The starting design is a 65-residue minibinder against an Immunity protein 63 domain-containing protein from Oscillospiraceae. All structures and binding effects described here are inferred by computation, not observed in experiments.

Target sequence: MGVFLEELKILIDSGGILMDKKEKIKNLIIENTSFLKEVGYDNFIEKSDVWDYTLSYISSNRDHAIEFEVDYRDLDVFVLVTVLEDGKLPSGYYMNKGKQVRTHLEKLFESGKIMDEEWTRIIDIRKEQKDKNERKIIALMNEYSTILKKNINNIQKLCSNEE

Starting design: PTERELIMIEAKYLVLRALRAAGHDGNIDIDEVVADLRDRVPELSEEDAYAVVREALDYVQNGYR

Predicted structure:
């Protein structure tokens, strides 16, 4: 077994990054997303894995979710708008049974489905903050929170019109 | 976990990272993912690396990790 695979095995056995760092990042994500409870997402589901943490806010009418995915290895965060299956998170990642079930938030702006010229600041943050540190996650979450607050009604309308 | 299982775990991570960077458009560079995997596991043959990456891609796109 090569050096990298031995190191990977050790990392997996230890649970990835340091546990207190994971908890700090989880709390940061929850804190910056709690406004969603005020605008029609009354609970969330958490899922943790070795490299990932996912926080999924379920819409009150249970037709979609807004999901925050954290990559602990590269210290990156992504936001997805997810179509639910019978009120539950779908098993496929991007596609399930031939239907697109998860769409990155940036894609909704890039495609013109939702209009907000400041969405490109997320791209800029990723380009400028390539080092593995918490500042990247803080900057991304602040920008995601800002954009979601401005556009949540339009996101909800889009999800209601999509089957 | 076995050496093969560790290679698959790493391949799934590299594929998911590439997909996220591409924004699920499906235009990830398989050759680049294979190169990254082989840089990490130099003993992995080119043929095996492509097989592992294709399996990982199918898993990530069709059966969430």
């Amino acid at each position: 077994m090569g050096v990298f695979l031995e190191e990977l095995k050790i990392l997996i056995d230890s649970g990835g990054i340091l546990m207190d760092k994971k908890e700090k990042i989880k709390n940061l994500i929850i804190e910056n997303t709690s406004f969603l409870k005020e605008v029609g997402y009354d609970n969330f589901i958490e899922k943790s894995d070795v490299w990932d943490y996912t926080l999924s806010y379920i819409s009150s009418n249970r037709d979609h979710a807004i999901e925050f995915e954290v990559d602990y290895r590269d210290l990156d965060v992504f936001v997805l708008v997810t179509v639910l299956e019978d009120g539950k998170l779908p098993s496929g990642y991007y596609m399930n049974k031939g239907k697109q079930v998860r769409t990155h938030l940036e894609k909704l702006f890039e495609s013109g489905k939702i209009m907000d010229e400041e969405w490109t600041r997320i791209i800029d943050i990723r380009k400028e903050q390539k080092d593995k540190n918490e500042r990247k996650i803080i900057a991304l979450m602040n920008e995601y929170s800002t954009i979601l607050k401005k556009n949540i009604n339009n996101i909800q309308k889009l999800c209601s019109n999509e089957e | 976990p076995t050496e093969r299982e560790l290679i698959m775990i790493e391949a799934k991570y590299l594929v998911l990272r590439a997909l996220r960077a591409a924004g699920h458009d499906g235009n990830i560079d398989i050759d680049e993912v294979v190169a990254d995997l082989r840089d990490r596991v130099p003993e992995l043959s080119e043929e095996d690396a492509y097989a592992v990456v294709r399996e990982a891609l199918d898993y990530v796109q069709n059966g969430y990790r």

The binder's first helix lies across the target. Near its beginning, L6 and I7 meet a target helix around L5. Further along, binder E10, R17 and R20 form salt bridges with target R73, D74 and the D52/E69 pair, respectively, while binder L16 and L19 rest against target Y93 and Y94.

## Positions 17 and 20

Changing R to G at position 17 and R to E at position 20 sharply reduces predicted binding. The arginines pair with target D74, D52 and E69, whereas the variant has no reliable placement. Glycine can loosen a helix and glutamate would face like charges, so either change could be responsible.

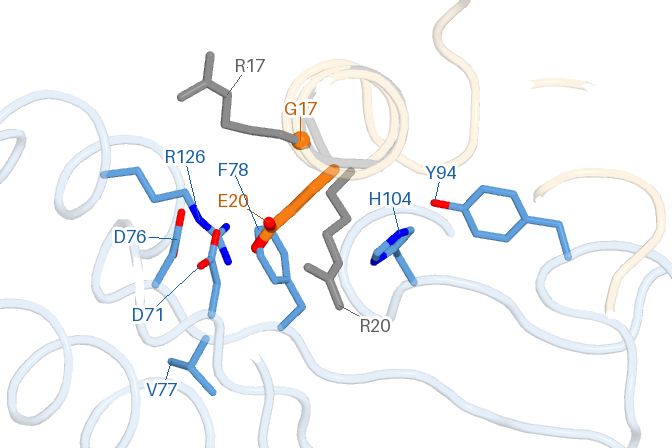
R to E at position 20 and R to G at position 17, overlaid on the earlier pose near target D71, F78 and Y94, with old side chains gray, new ones orange and target residues blue. Each close-up shows one of several predicted models, with close polar atoms joined by dashes; the discussion ignores those that don't recur across predictions.

## Positions 20 and 24

With R to Q at position 20 and H to F at position 24, predicted affinity is lower, and the binder's placement is uncertain. Glutamine cannot reproduce the salt bridges to target D52 and E69. Phenylalanine may also fit poorly where histidine meets target T103, H104 and K107.

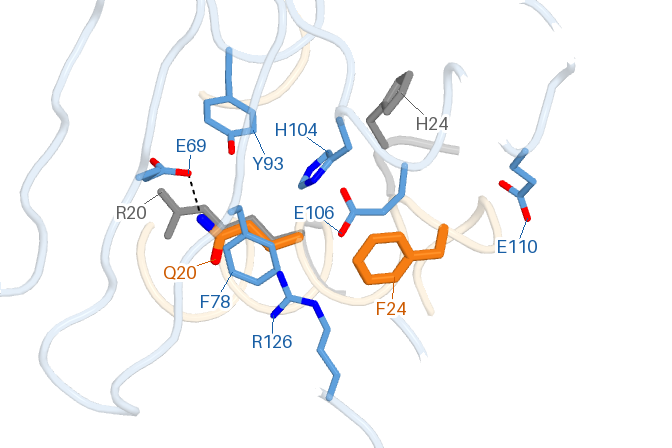
R to Q at position 20 and H to F at position 24, with target E69, F78 and H104.

## Position 40

R to P at position 40 improves predicted binding. Both residues of this binder loop touch target F4, but arginine also brings a positive charge close to target R73. Proline probably helps by removing that repulsion while keeping the nonpolar contact. This variant becomes the best design so far.

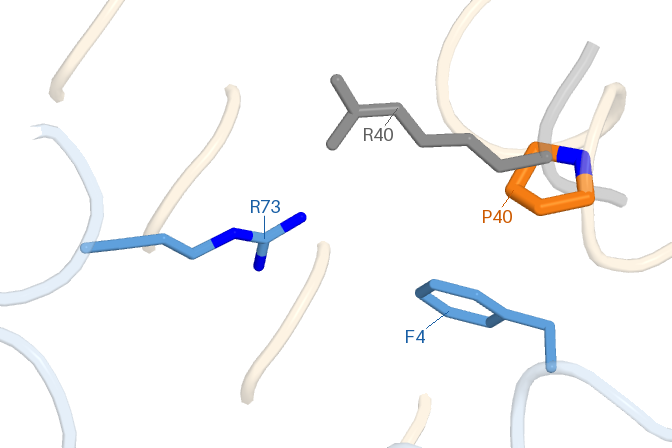
R to P at position 40, beside target F4 and R73.

## Positions 1 and 20

The modelled interaction gets weaker with P to W at position 1 and Y in place of R at position 20. Tryptophan reaches target I12 and V50, where proline only grazes K9 and D13. Tyrosine hydrogen-bonds to target E69 and lies against F78, Y93 and H104, but gives up the salt bridges, which the added surface may not repay.

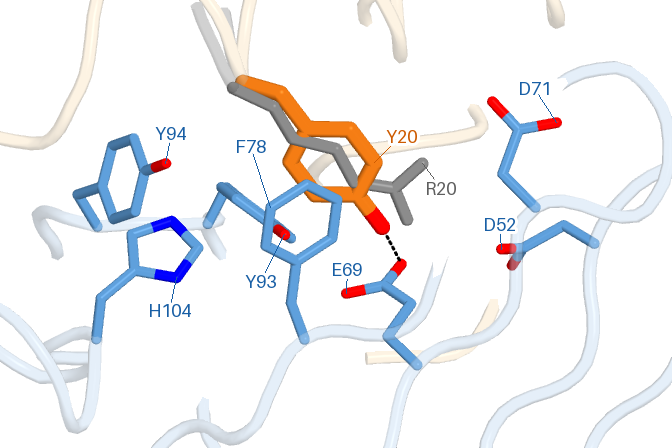
R to Y at position 20, among target D52, E69, F78 and Y93.

## Position 12

For K to R at position 12, predicted affinity is higher. Neither side chain touches the target consistently, so the contacts offer no direct explanation, although neighboring binder Y13 gains a hydrogen bond to target D71. R12 is carried forward with P40.

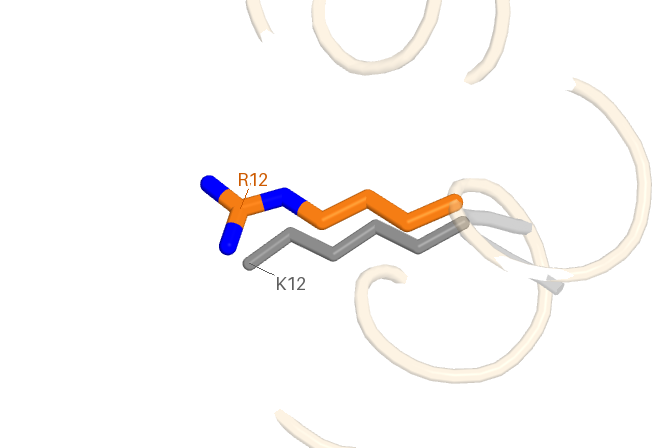
K to R at position 12, with no target residue near enough to be drawn.

## Positions 7 and 20

Combining I to K at position 7 with R to N at position 20 makes the modelled interaction much weaker, leaving no dependable binding arrangement. Lysine puts a charge where isoleucine meets the nonpolar target L5. Asparagine is neutral and probably too short to replace arginine between target D52, E69 and Y93.

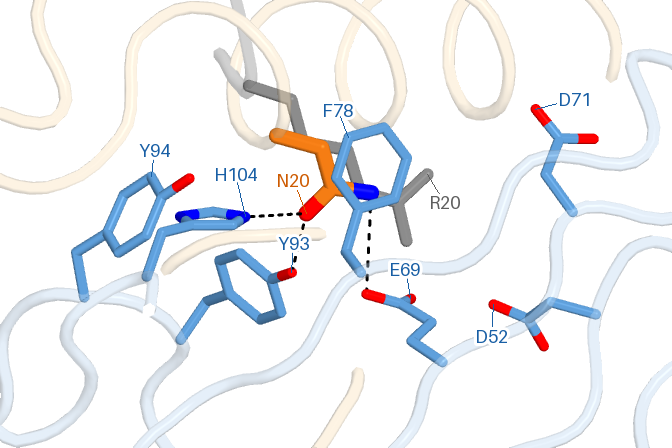
R to N at position 20, near target D52, E69 and Y93.

## Position 44

L to I at position 44 leaves predicted binding essentially unchanged. Neither of these similar side chains stays in contact with the target from this binder loop. The best design so far keeps L44.

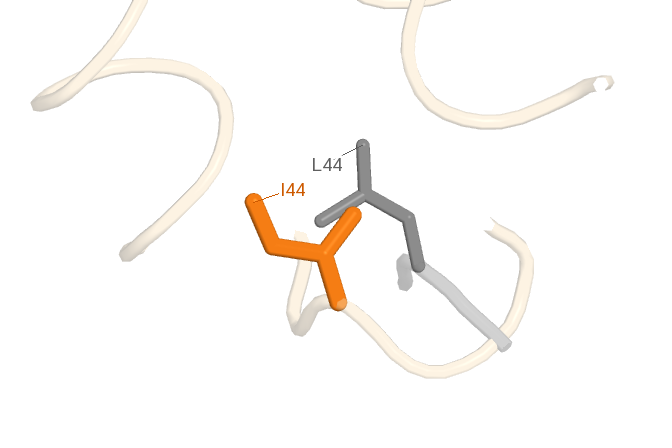
L to I at position 44, with no target residue within drawing distance.

## Position 16

After L to K at position 16, predicted binding is reduced. Lysine retains leucine's contact with target Y93 and even adds salt bridges to D52 and E69, but binder Y13 loses its hold on target D71. Binder R20 already pairs with those acids, so another positive charge may not offset the cost of displacing water.

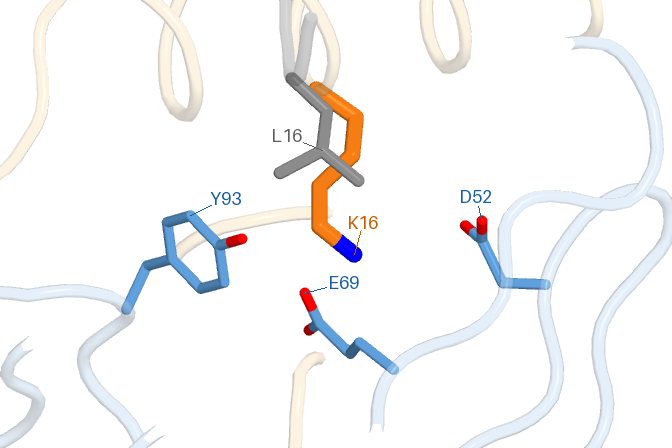
L to K at position 16, with target D52, E69 and Y93.

## Positions 3 and 20

E to D at position 3, together with R to H at position 20, lowers predicted affinity. Aspartate keeps the contact with target L5 and adds M1. Histidine hydrogen-bonds to target E69 and Y93 but forms no salt bridge. Lost charge pairing is a plausible cause, though the two changes are not separated.

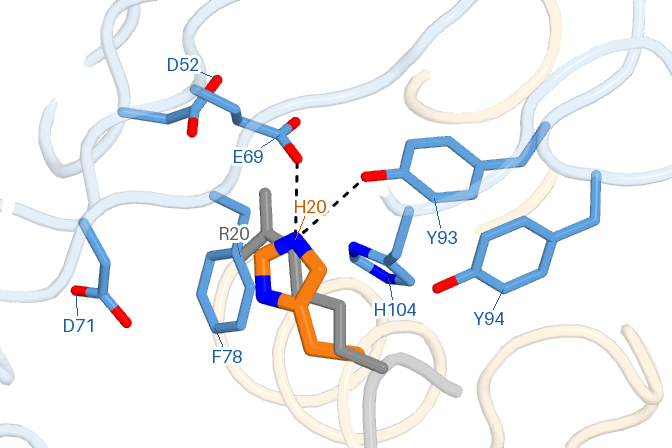
R to H at position 20, beside target D52, E69, F78 and Y93.

## Positions 10 and 20

When E to R at position 10 accompanies R to K at position 20, predicted affinity is far lower and the binder cannot be placed with confidence. The first change turns a salt bridge with target R73 into a likely repulsion. The second preserves the charge facing target D52 and E69 but offers fewer hydrogen-bond donors.

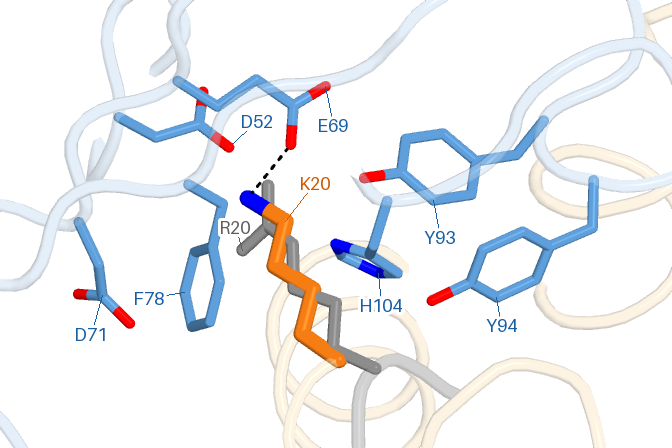
R to K at position 20, near target D52, E69 and F78.

## Position 1

P to Q at position 1 weakens the modelled interaction. Proline only brushes target K9, I12 and D13, and glutamine makes no lasting contact. So small a difference does not readily explain the result.

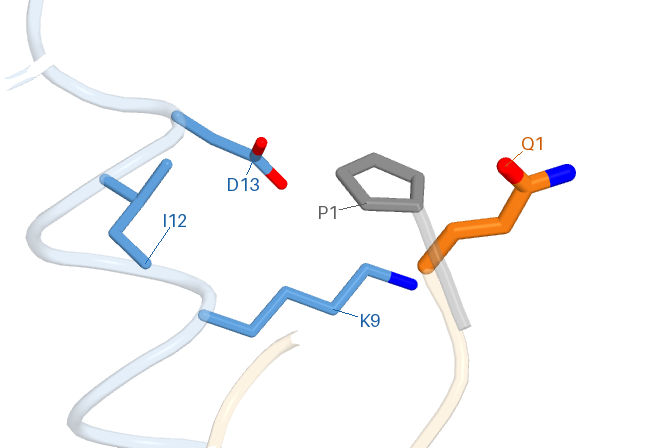
P to Q at position 1, near target K9, I12 and D13.

## Positions 20 and 43

Predicted binding is greatly reduced by R to K at position 20 with E to F at position 43. Lysine keeps the salt bridge to target E69 but loses the one to D52 and the hydrogen bond to Y93. Phenylalanine trades a hydrogen bond to the backbone of target G2 for contact with L5. Either polar loss could matter.

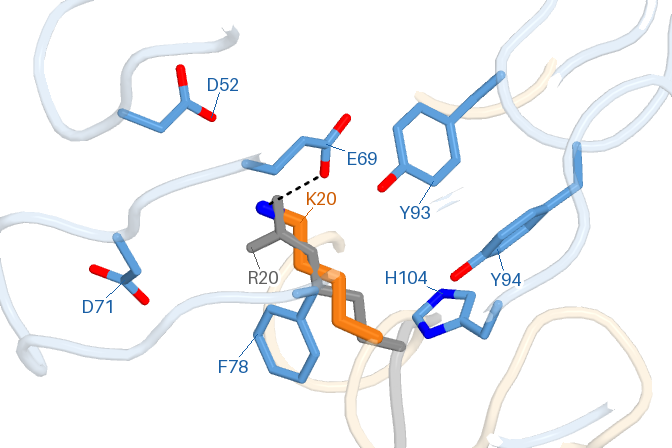
R to K at position 20, with target D52, E69, F78 and Y93.

## Positions 24 and 60

The modelled interaction gets stronger with H to V at position 24 and V to I at position 60. V24 still meets target Y94 and Q100, without histidine's M95 contact or hydrogen bond to Q100, and I60 loses valine's contact with target Y93. Elsewhere, binder R12 gains a salt bridge to target D49, L19 meets target Y93, and Y13 shifts from target W51 and D71 toward D74. The benefit may come from this reseating, and neither change can be credited alone. Both are carried forward.

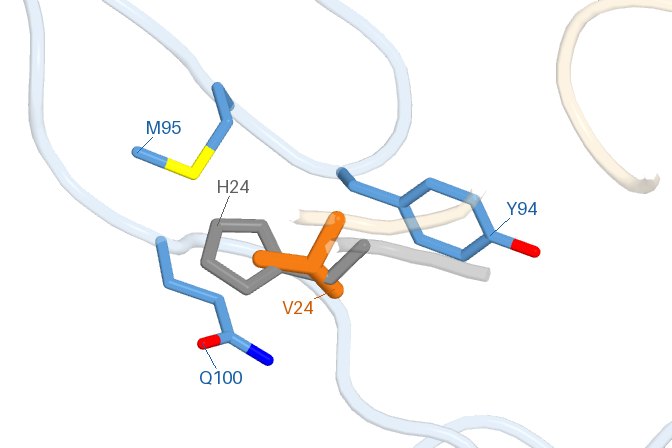
H to V at position 24, beside target Y94, M95 and Q100.

## Position 19

L to Y at position 19 gives a much lower predicted affinity. Both side chains touch target Y93, but the variant loses the links from binder R12, V24 and E43 to target D49, Q100 and G2, respectively. The larger ring may shift the whole binder.

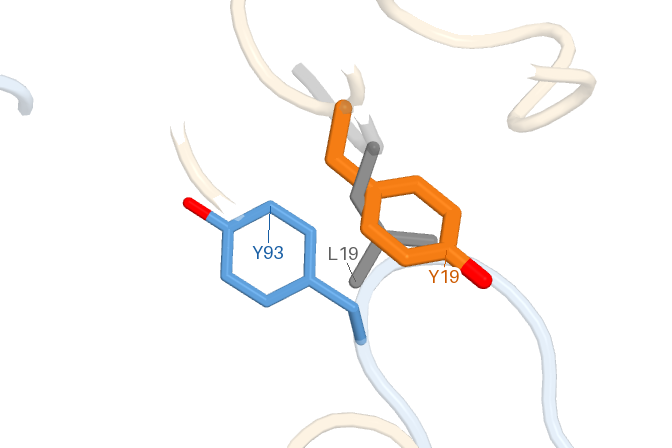
L to Y at position 19, against target Y93.

## Position 7

With I to S at position 7, predicted binding falls steeply. Isoleucine rests against target L5, a contact the small, polar serine does not keep. The binder's R12 and L19 also lose target D49 and Y93, suggesting that this hydrophobic contact helps position the entire helix.

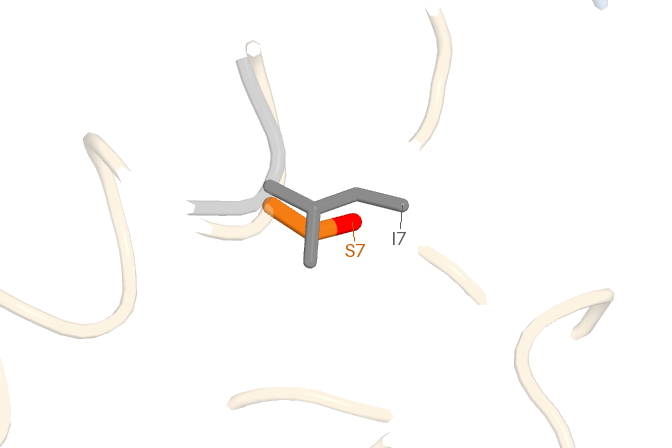
I to S at position 7, with the old binder overlaid on the new pose and no target residue close enough to be drawn.

## Position 12 again

R to A at position 12 leaves the modelled interaction far weaker. Alanine cannot form the salt bridge to target D49, and binder Y13 moves from target D74 back toward W51 and D71, while L19 loses target Y93. Since arginine also outperforms lysine before that bridge appears, it probably contributes more than one charge pair.

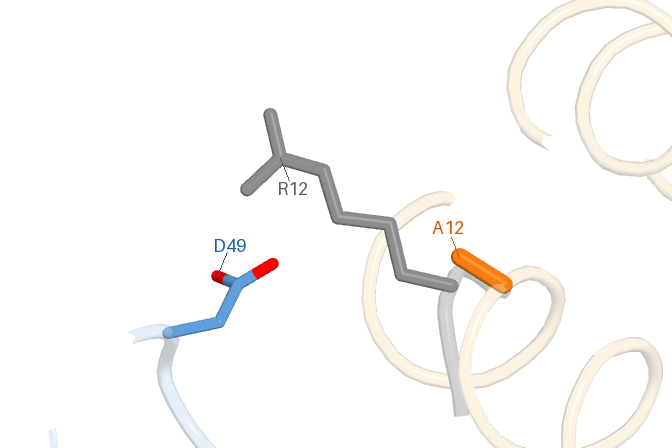
R to A at position 12, near target D49.

## The final design

The best design overall carries R12, V24, P40 and I60. Its predicted binding is greatly improved over the start, and its interface is modelled with confidence.

Final design: PTERELIMIEARYLVLRALRAAGVDGNIDIDEVVADLRDPVPELSEEDAYAVVREALDYIQNGYR

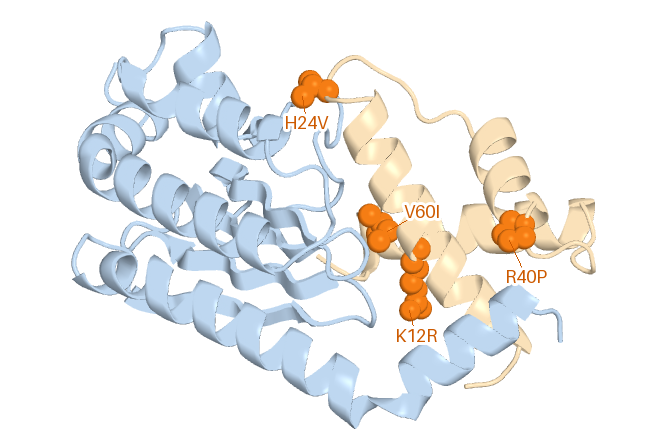
The final complex, with the target pale blue, the binder pale orange and the side chains that differ from the start as orange spheres.

The predictions favor a binder helix that combines hydrophobic contacts with well-matched charges. Position 7 needs a nonpolar side chain against target L5, and leucine suits positions 16 and 19 beside target Y93. Arginine is favored at position 12, near target D49, and at position 20, where it spans target D52 and E69. Every variant replacing R20 has lower predicted affinity, although each also carries a second change. Similarly qualified evidence supports E10 opposite target R73 and E43 at the target's G2 backbone. Proline is favored at positions 1 and 40, and V24 and I60 as a pair.

The predictions argue against positive charge near target R73, a small polar residue at position 7, lysine at position 16 and a bulky ring at position 19. A new contact, even a salt bridge, appears worthwhile only if the rest of the helix stays well seated.